Substitutions in a minibinder against an archaeal rhodanese-like domain-containing protein

The starting design is a 68-residue minibinder of three helices, modelled against a rhodanese-like domain-containing protein from Archaea. All structures and outcomes described here are computational predictions, and none comes from an experiment.

Target sequence: MKIQAVLILLMINLSGCLHSAEDSDAWIRVDAKTFHANVEEMGDAFILDVRTSEEWEDDGHLEGAFLVQHDEIELELDNLPTDKDTTILLYCRSGNRSQVAAKALVTLGFTDIIELESGINGWKDAGYPVNYGA

Starting design: QMLEILEEFFAANPGLVVSDEDEREMKAVFREQRKGLSPGQIEESLAMERFFRREARRRREAARRRAQ

This is the structural model for those sequences.
Amino acid sequence: MKIQAVLILLMINLSGCLHSAEDSDAWIRVDAKTFHANVEEMGDAFILDVRTSEEWEDDGHLEGAFLVQHDEIELELDNLPTDKDTTILLYCRSGNRSQVAAKALVTLGFTDIIELESGINGWKDAGYPVNYGA
Amino acid sequence: QMLEILEEFFAANPGLVVSDEDEREMKAVFREQRKGLSPGQIEESLAMERFFRREARRRREAARRRAQ
């Protein structure tokens, strides 16, 4: 495929330093600016909020997000995408619970997980919008 | 800068249409690329993927309109 050949060449040129195997986890953590760009540009991504329903309603949540509490991920398969290659845009309040959720998603076979390192706190601090209520 | 090279590639190939299957394959390539990259390289890889997917969809939509 012509496009694949070009991208292989780009990967060869981007390859520089290798990090340790522990630094190349099955998911990545990004800042609020990068997370926002992905929310805006990846319309088929699944935005996953792993906080509580009270936080969702009272503290605000991202437009288009789905709520599954971080400790219920493995119990709520029906509320997650069936395509395990779906990009998951994952956040909690401050970045702690979302790491627990990311590990659960990896266990379930999801291959493309992007975690907001700061949680929604950093999203709000950057001035990005939230919705309130159920 | 790799994003600029990717942009120039698509500009030089205005008739190129990226199929759904090709997009899925390249998504996996981008995912594998990010393993072992620094935070700055990860950000560039994500920007490349955002451009690639946006451009692929724009071109498929344009091709669909021509076929109607």

The binder's first two helices lie along the target's largely hydrophobic N-terminal stretch, with binder F9 against target V6, D22 against I3, M26 against L7 and Q33 against L14. Helix 2 also reaches a polar patch. There, binder K27 forms a salt bridge with target D112 and hydrogen bonds to T87 and the backbone of D85, while binder R31 rests against target T111 and D112 and hydrogen bonds to the T111 backbone.

In helix 3, binder I42 and L46 meet the strand residue I28 of the target. Binder R50 lies across target A37, N38, E41 and M42, and a row of salt bridges follows, from binder R54 to target E41 and from binder R53 and R57 to target D44. Each new design is made from the best design so far and compared with it, and substitutions always refer to the binder.

I5F, in helix 1, leaves predicted affinity about the same. The isoleucine has no consistent contact with the target, whereas the phenylalanine reaches target L10. An aromatic ring is a reasonable partner for a leucine, but this added contact brings no evident benefit, and I5 stays.

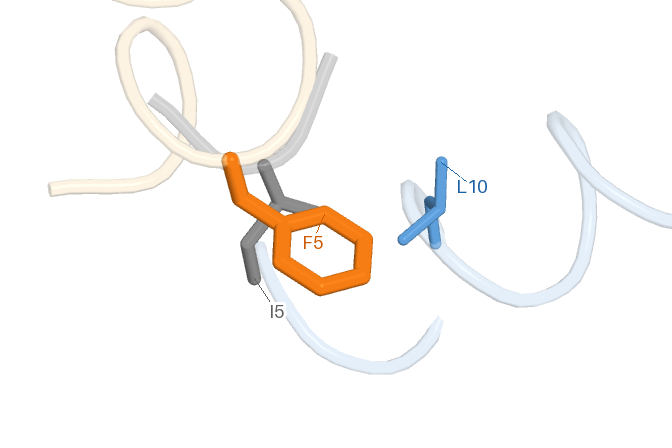
The I5F site beside target L10, with the old side chain in gray, the new one in orange and target residues in blue. These views use one predicted model apiece and draw its polar contacts as dashes; only those that persist from model to model count as bonds in the text.

R31Q/S38N is expected to hurt, and the design cannot be placed on the target with confidence. R31, in helix 2, had supplied a hydrogen bond to the backbone of target T111 and lain against the acidic D112, while S38, in the following loop, had no regular partner. Glutamine is shorter than arginine and uncharged, so disruption at position 31 is a plausible cause. An effect of N38 on the loop cannot be excluded, and neither substitution is kept.

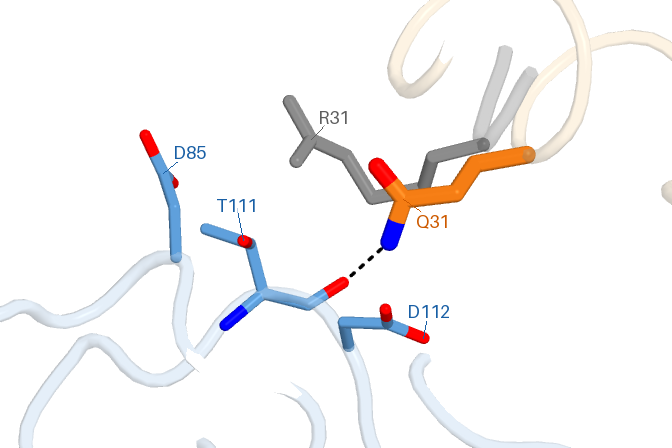
R31Q shown with target D85, T111 and D112.

With V29L, in helix 2, the ranking is essentially unchanged. Leucine extends to target I8 and M11, where the shorter valine made no lasting contact, and binder Q33 gains a hydrogen bond to the backbone of target M11. The chemistry suits this nonpolar face of the target, yet the extra contacts do not translate into a better prediction, so valine is retained.

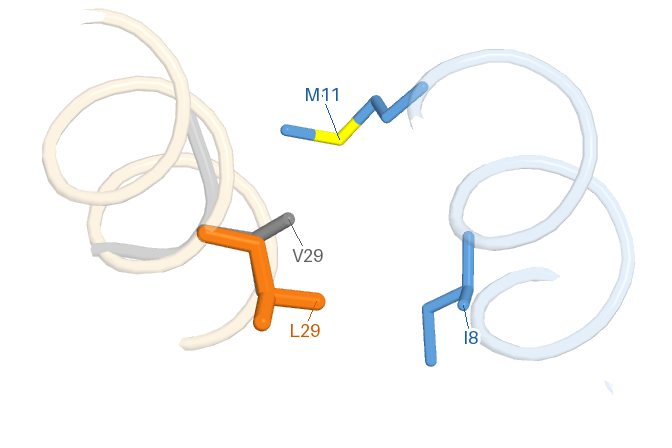
V29L next to target I8 and M11.

L16F makes no appreciable difference to predicted affinity. The position lies in the loop after helix 1, and phenylalanine there settles against target I3, which the leucine does not reliably touch in the starting design. As with I5F and V29L, a larger hydrophobic side chain finds the target's N-terminal helix without improving the design, and it is not adopted.

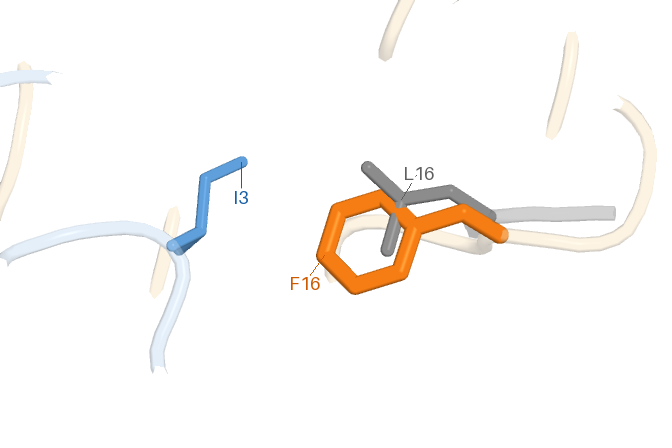
L16F and target I3.

The R53K design ranks about level with the starting design. In helix 3, lysine preserves the salt bridge that arginine makes with target D44. The binder shifts on the target, bringing binder L16 against target I3, K27 against D112 and F30 against M11. Either positively charged side chain appears able to serve this position, and R53 remains.

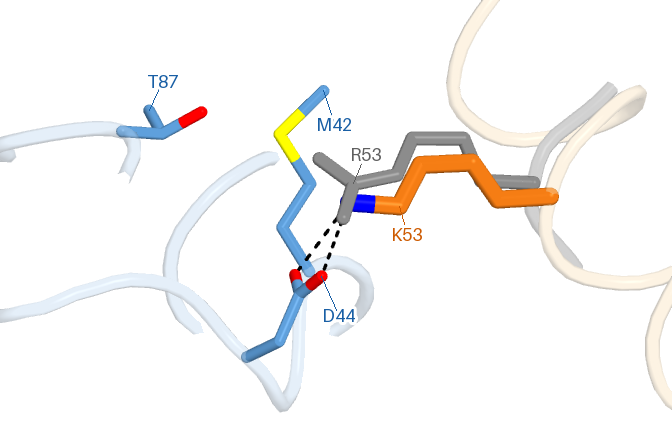
R53K among target M42, D44 and T87.

L37G is expected to help. The leucine, in the loop between helices 2 and 3, only grazes target H19, and the glycine has no persistent target contact, so the contacts do not explain the gain. Glycine can adopt backbone angles that other residues disfavor, and it may let this loop turn more comfortably. The L37G design becomes the best design so far.

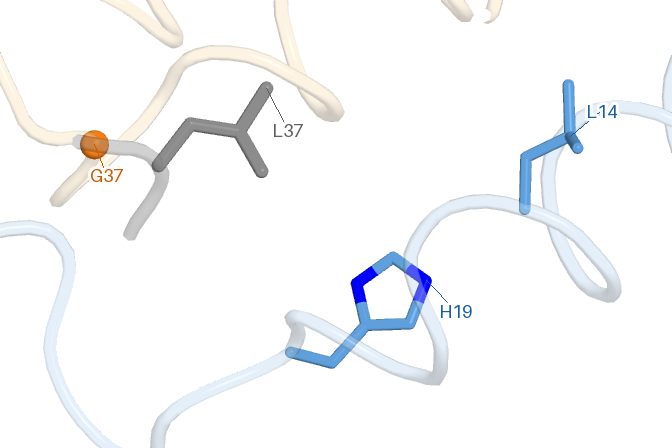
L37G in the vicinity of target L14 and H19.

R31Y/I42Y, added to the L37G design, ranks far worse and yields no reliable binding arrangement. It removes the helix 2 arginine that engages target T111 and D112, and it also puts a bulky ring in helix 3 where isoleucine lightly touched target I28. Lost charge or crowding at either site could be responsible. This design and R31Q/S38N both replace R31 and both fall back, which suggests that the arginine matters, although each carries another substitution that may share the blame. R31 and I42 are retained.

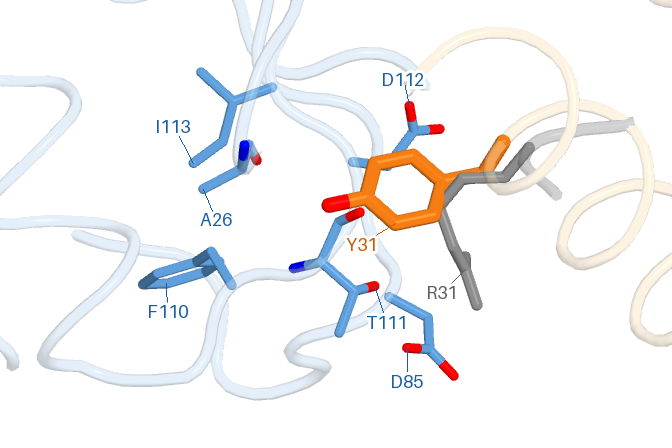
R31Y overlaid on the earlier design's pose, with nearby target residues including D85, T111 and D112.

Predicted affinity holds roughly steady with R34K. Lysine, late in helix 2, keeps the salt bridge that R34 makes with target D112 in the L37G design, and it also leans on target I28. Binder K27 meanwhile gives up target D85, T87 and D112 and pairs with target D44 instead. Binder F9 gains contact with target I3, and binder E23 comes close to the like-charged D44. These gains and losses may offset one another, and the substitution is not carried forward.

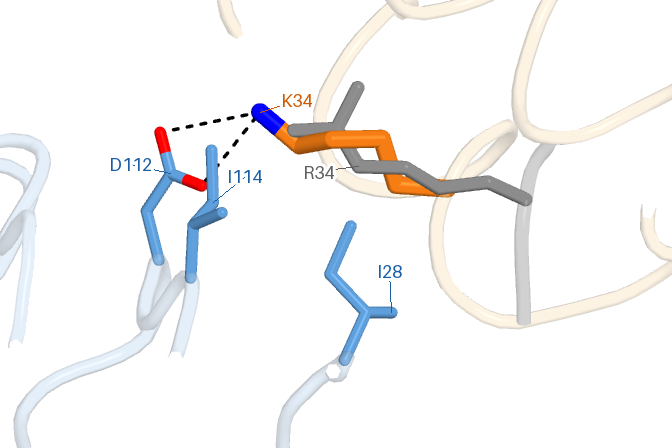
R34K with target I28, D112 and I114.

L16V is predicted to be about neutral. In the L37G design the loop residue L16 does lie against target I3, and the shorter valine loses that contact. Since phenylalanine, leucine and valine give similar results, the contact between this position and I3 seems to contribute little. Leucine stays.

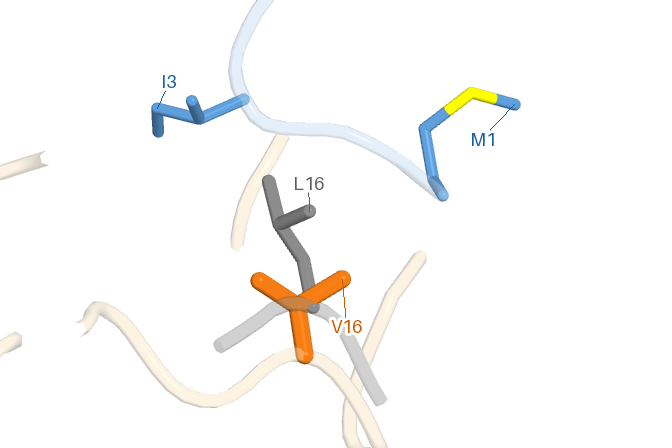
L16V near target M1 and I3.

For R53W, predicted affinity is lower. The salt bridge from helix 3 to target D44 disappears, and the tryptophan merely brushes target E41 and D44. Binder R50 also loses its salt bridge with target E41 and its contact with M42, and binder K27 loses its hydrogen bond to the D85 backbone, although binder F9 picks up target I3. A large uncharged ring appears to be a poor match for this acidic patch and may unsettle its neighbors. The design is set aside.

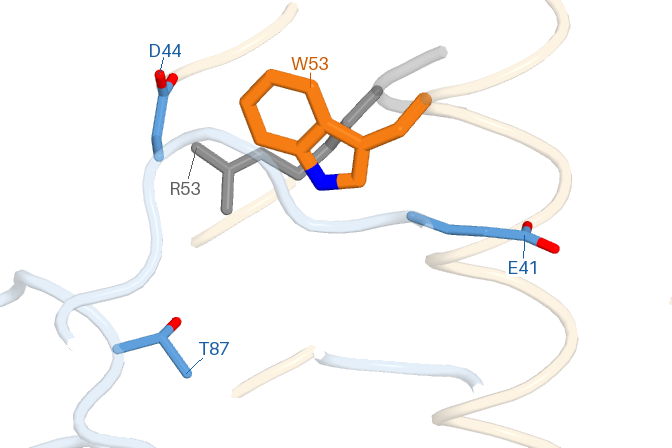
R53W facing target E41, D44 and T87.

R53G is expected to hurt severely, and the model no longer finds a dependable position for the binder. Glycine leaves nothing to pair with target D44, and it also tends to destabilize a helix. Taken together, the results at position 53 suggest that positive charge is what matters: lysine can stand in for arginine, whereas neither a bulky neutral residue nor a minimal one can. R53 is kept.

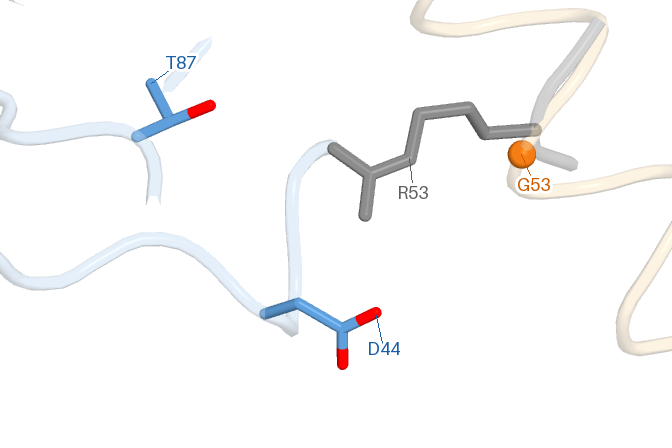
R53G opposite target D44 and T87.

K27R raises predicted affinity by a large margin. The arginine, in helix 2, makes the same interactions as the lysine, namely hydrogen bonds to target T87 and the D85 backbone and a salt bridge with target D112. The only addition is between binder M2 and target S15, so the change in contacts hardly accounts for the size of the gain. One possibility is that the broad guanidinium group, with its several hydrogen-bond donors, satisfies these partners together with better geometry than the amine of lysine. The best design so far now carries L37G/K27R.

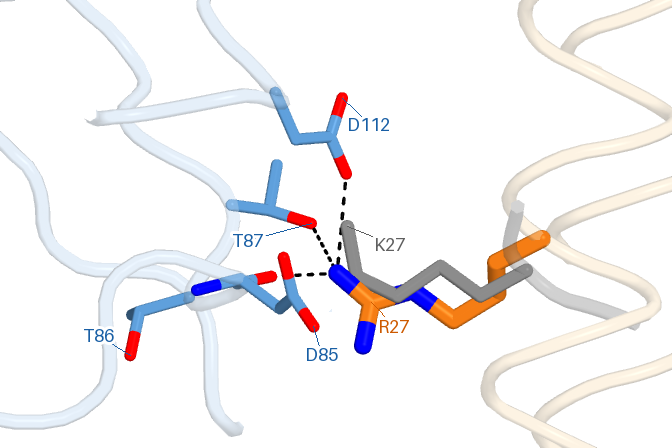
K27R surrounded by target D85, T86, T87 and D112.

E32R/L46F ranks better than the L37G/K27R design. In helix 3, L46 touched only target I28, whereas F46 sits among target I28, V30, T34, N38, M42 and I114, a mostly nonpolar hollow that suits an aromatic ring. In helix 2, E32 had no stable partner, whereas R32 lies against target S20 and A21 and replaces a negative charge with a positive one near an acidic loop.

Nearby, binder K35 gains salt bridges with target E22 and D25, and binder R34 trades its salt bridge with target D112 for contact with I28. The contacts of binder M2 with target S15 and of binder R50 with target N38 recede. Fuller packing and better charge pairing are both credible explanations, and the gain cannot be assigned to either substitution alone. Both are carried forward, giving L37G/K27R/E32R/L46F as the best design so far.

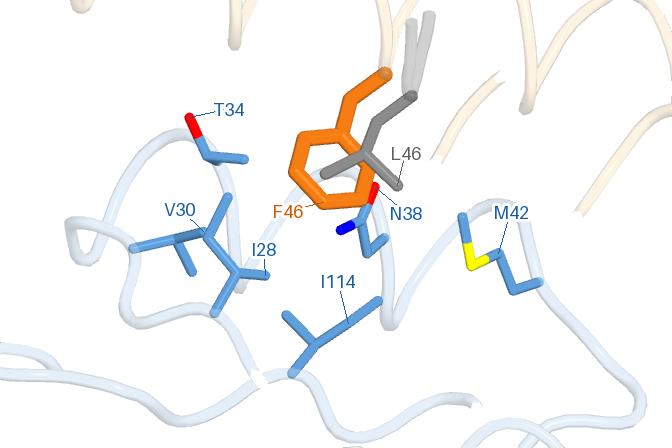
L46F amid target I28, V30, T34, N38, M42 and I114.

V29L, made on this new background, has little effect on the ranking. Valine in helix 2 now touches target M11 already, and leucine adds target I8, while binder K35 loses its salt bridge with target D25. The longer side chain thus offers no clear advantage in either background, and V29 stays.

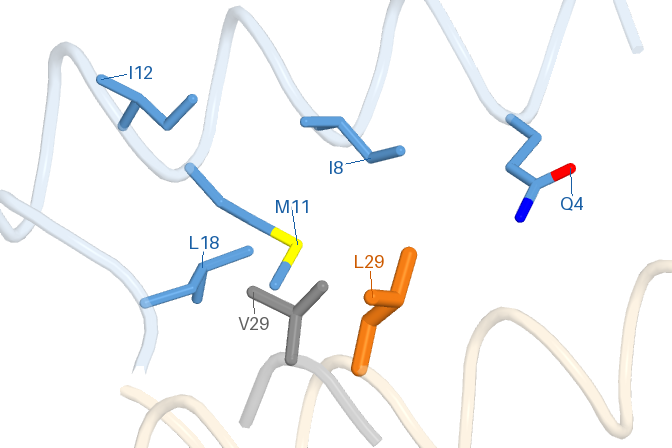
V29L with the neighboring target residues Q4, I8, M11, I12 and L18.

Predicted affinity is far lower for R34L/F52A, which has no trustworthy modelled fit to the target. Before the change, R34 in helix 2 lay against target I28, and F52 in helix 3 against target L7. Leucine removes a positive charge near an acidic surface, and alanine removes a large ring that may support the binder's own fold as well as the interface. The two effects cannot be separated here, and both substitutions are dropped.

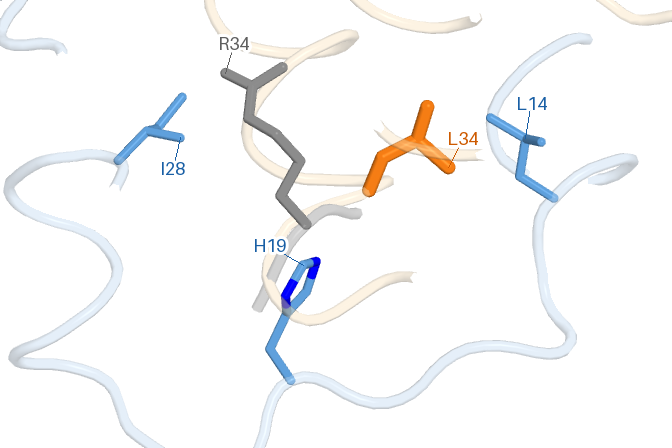
R34L shown alongside target L14, H19 and I28.

The K35P design ranks much worse, and its placement on the target is uncertain. K35, at the start of the loop after helix 2, forms salt bridges with target E22 and D25 and a hydrogen bond to S24. Proline can make none of these side-chain interactions, and it also constrains the backbone, so lost charge pairing and a distorted loop may both contribute. Lysine is retained.

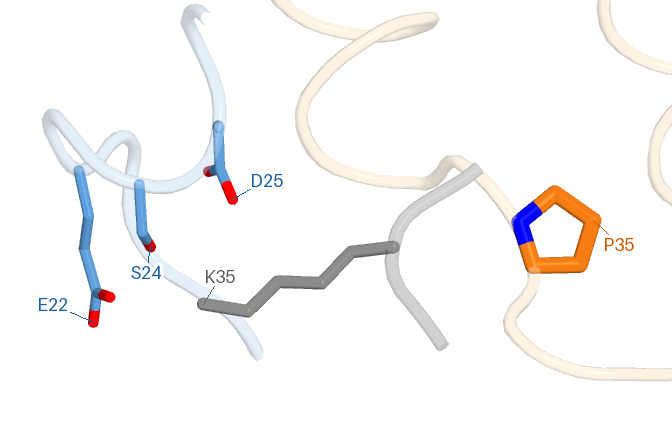
K35P superimposed on the earlier design's pose, with target E22, S24 and D25.

F46M is expected to hurt considerably, and no convincing complex is predicted. Methionine is hydrophobic, but it is slimmer and more flexible than phenylalanine and probably fills the hollow around target I28, V30, M42 and I114 less well. The result supports an important role for F46 in this background, although earlier designs with leucine did hold a pose, so a ring is not an absolute requirement. F46 stays.

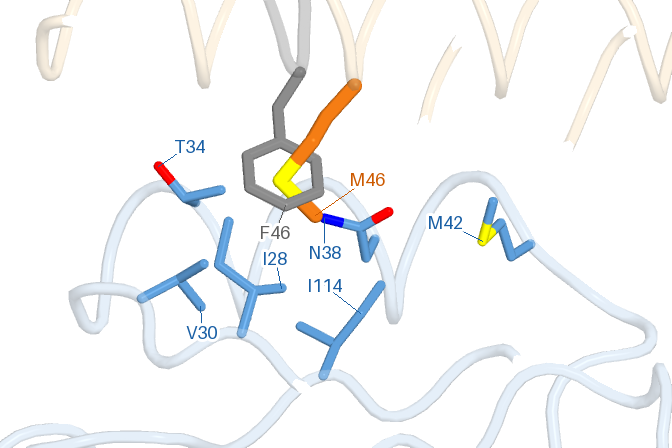
F46M at the site formed by target I28, V30, T34, N38, M42 and I114.

F10N leaves the ranking about where it was. Neither side chain at this helix 1 position engages the target consistently. Contacts elsewhere lapse, those of binder I5 with target L14, L16 with I3 and F30 with M11, with no clear predicted cost. This again suggests some latitude along the target's N-terminal helix, and the substitution is not adopted.

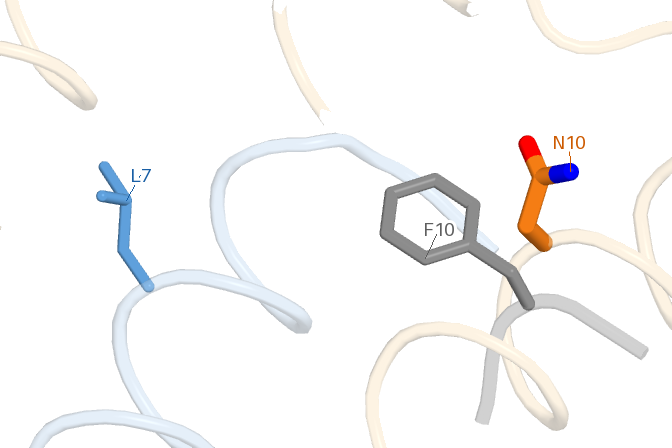
F10N and target L7.

The best design overall is L37G/K27R/E32R/L46F. It ranks far better than the starting design, and its interface is predicted with confidence.

Final design: QMLEILEEFFAANPGLVVSDEDEREMRAVFRRQRKGGSPGQIEESFAMERFFRREARRRREAARRRAQ

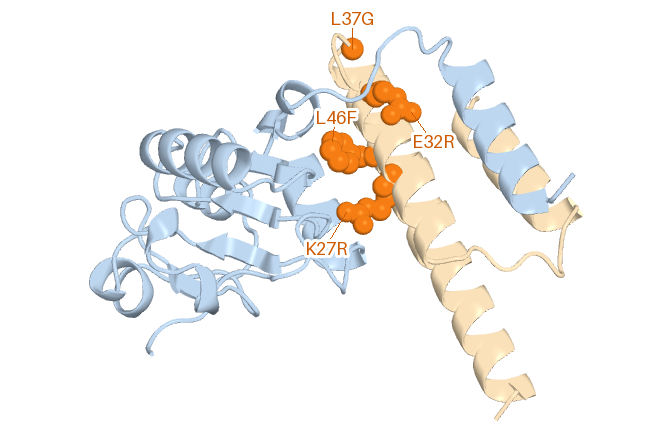
The whole final complex, with the target in pale blue, the binder in pale orange and the side chains that differ from the start as orange spheres.

For this target, the predictions favor a binder that combines positive side chains at the acidic patches with a well-filled nonpolar hollow. Arginine is preferred to lysine at binder position 27, facing target D85, T87 and D112. Position 53 calls for arginine or lysine opposite target D44, alongside the retained R50, R54 and R57, and lysine at 35 suits target E22, S24 and D25. Phenylalanine is favored at 46, against target I28, V30, M42 and I114, and glycine at 37 in the binder's loop. R32 is worth including, and R31, R34 and F52 are worth keeping, although the evidence for each comes from paired substitutions.

The predictions argue against tryptophan or glycine at 53, proline at 35 and methionine at 46. They also give little reason to enlarge binder positions 5, 16 or 29, where added hydrophobic contact with the target's N-terminal helix leaves predicted affinity about the same.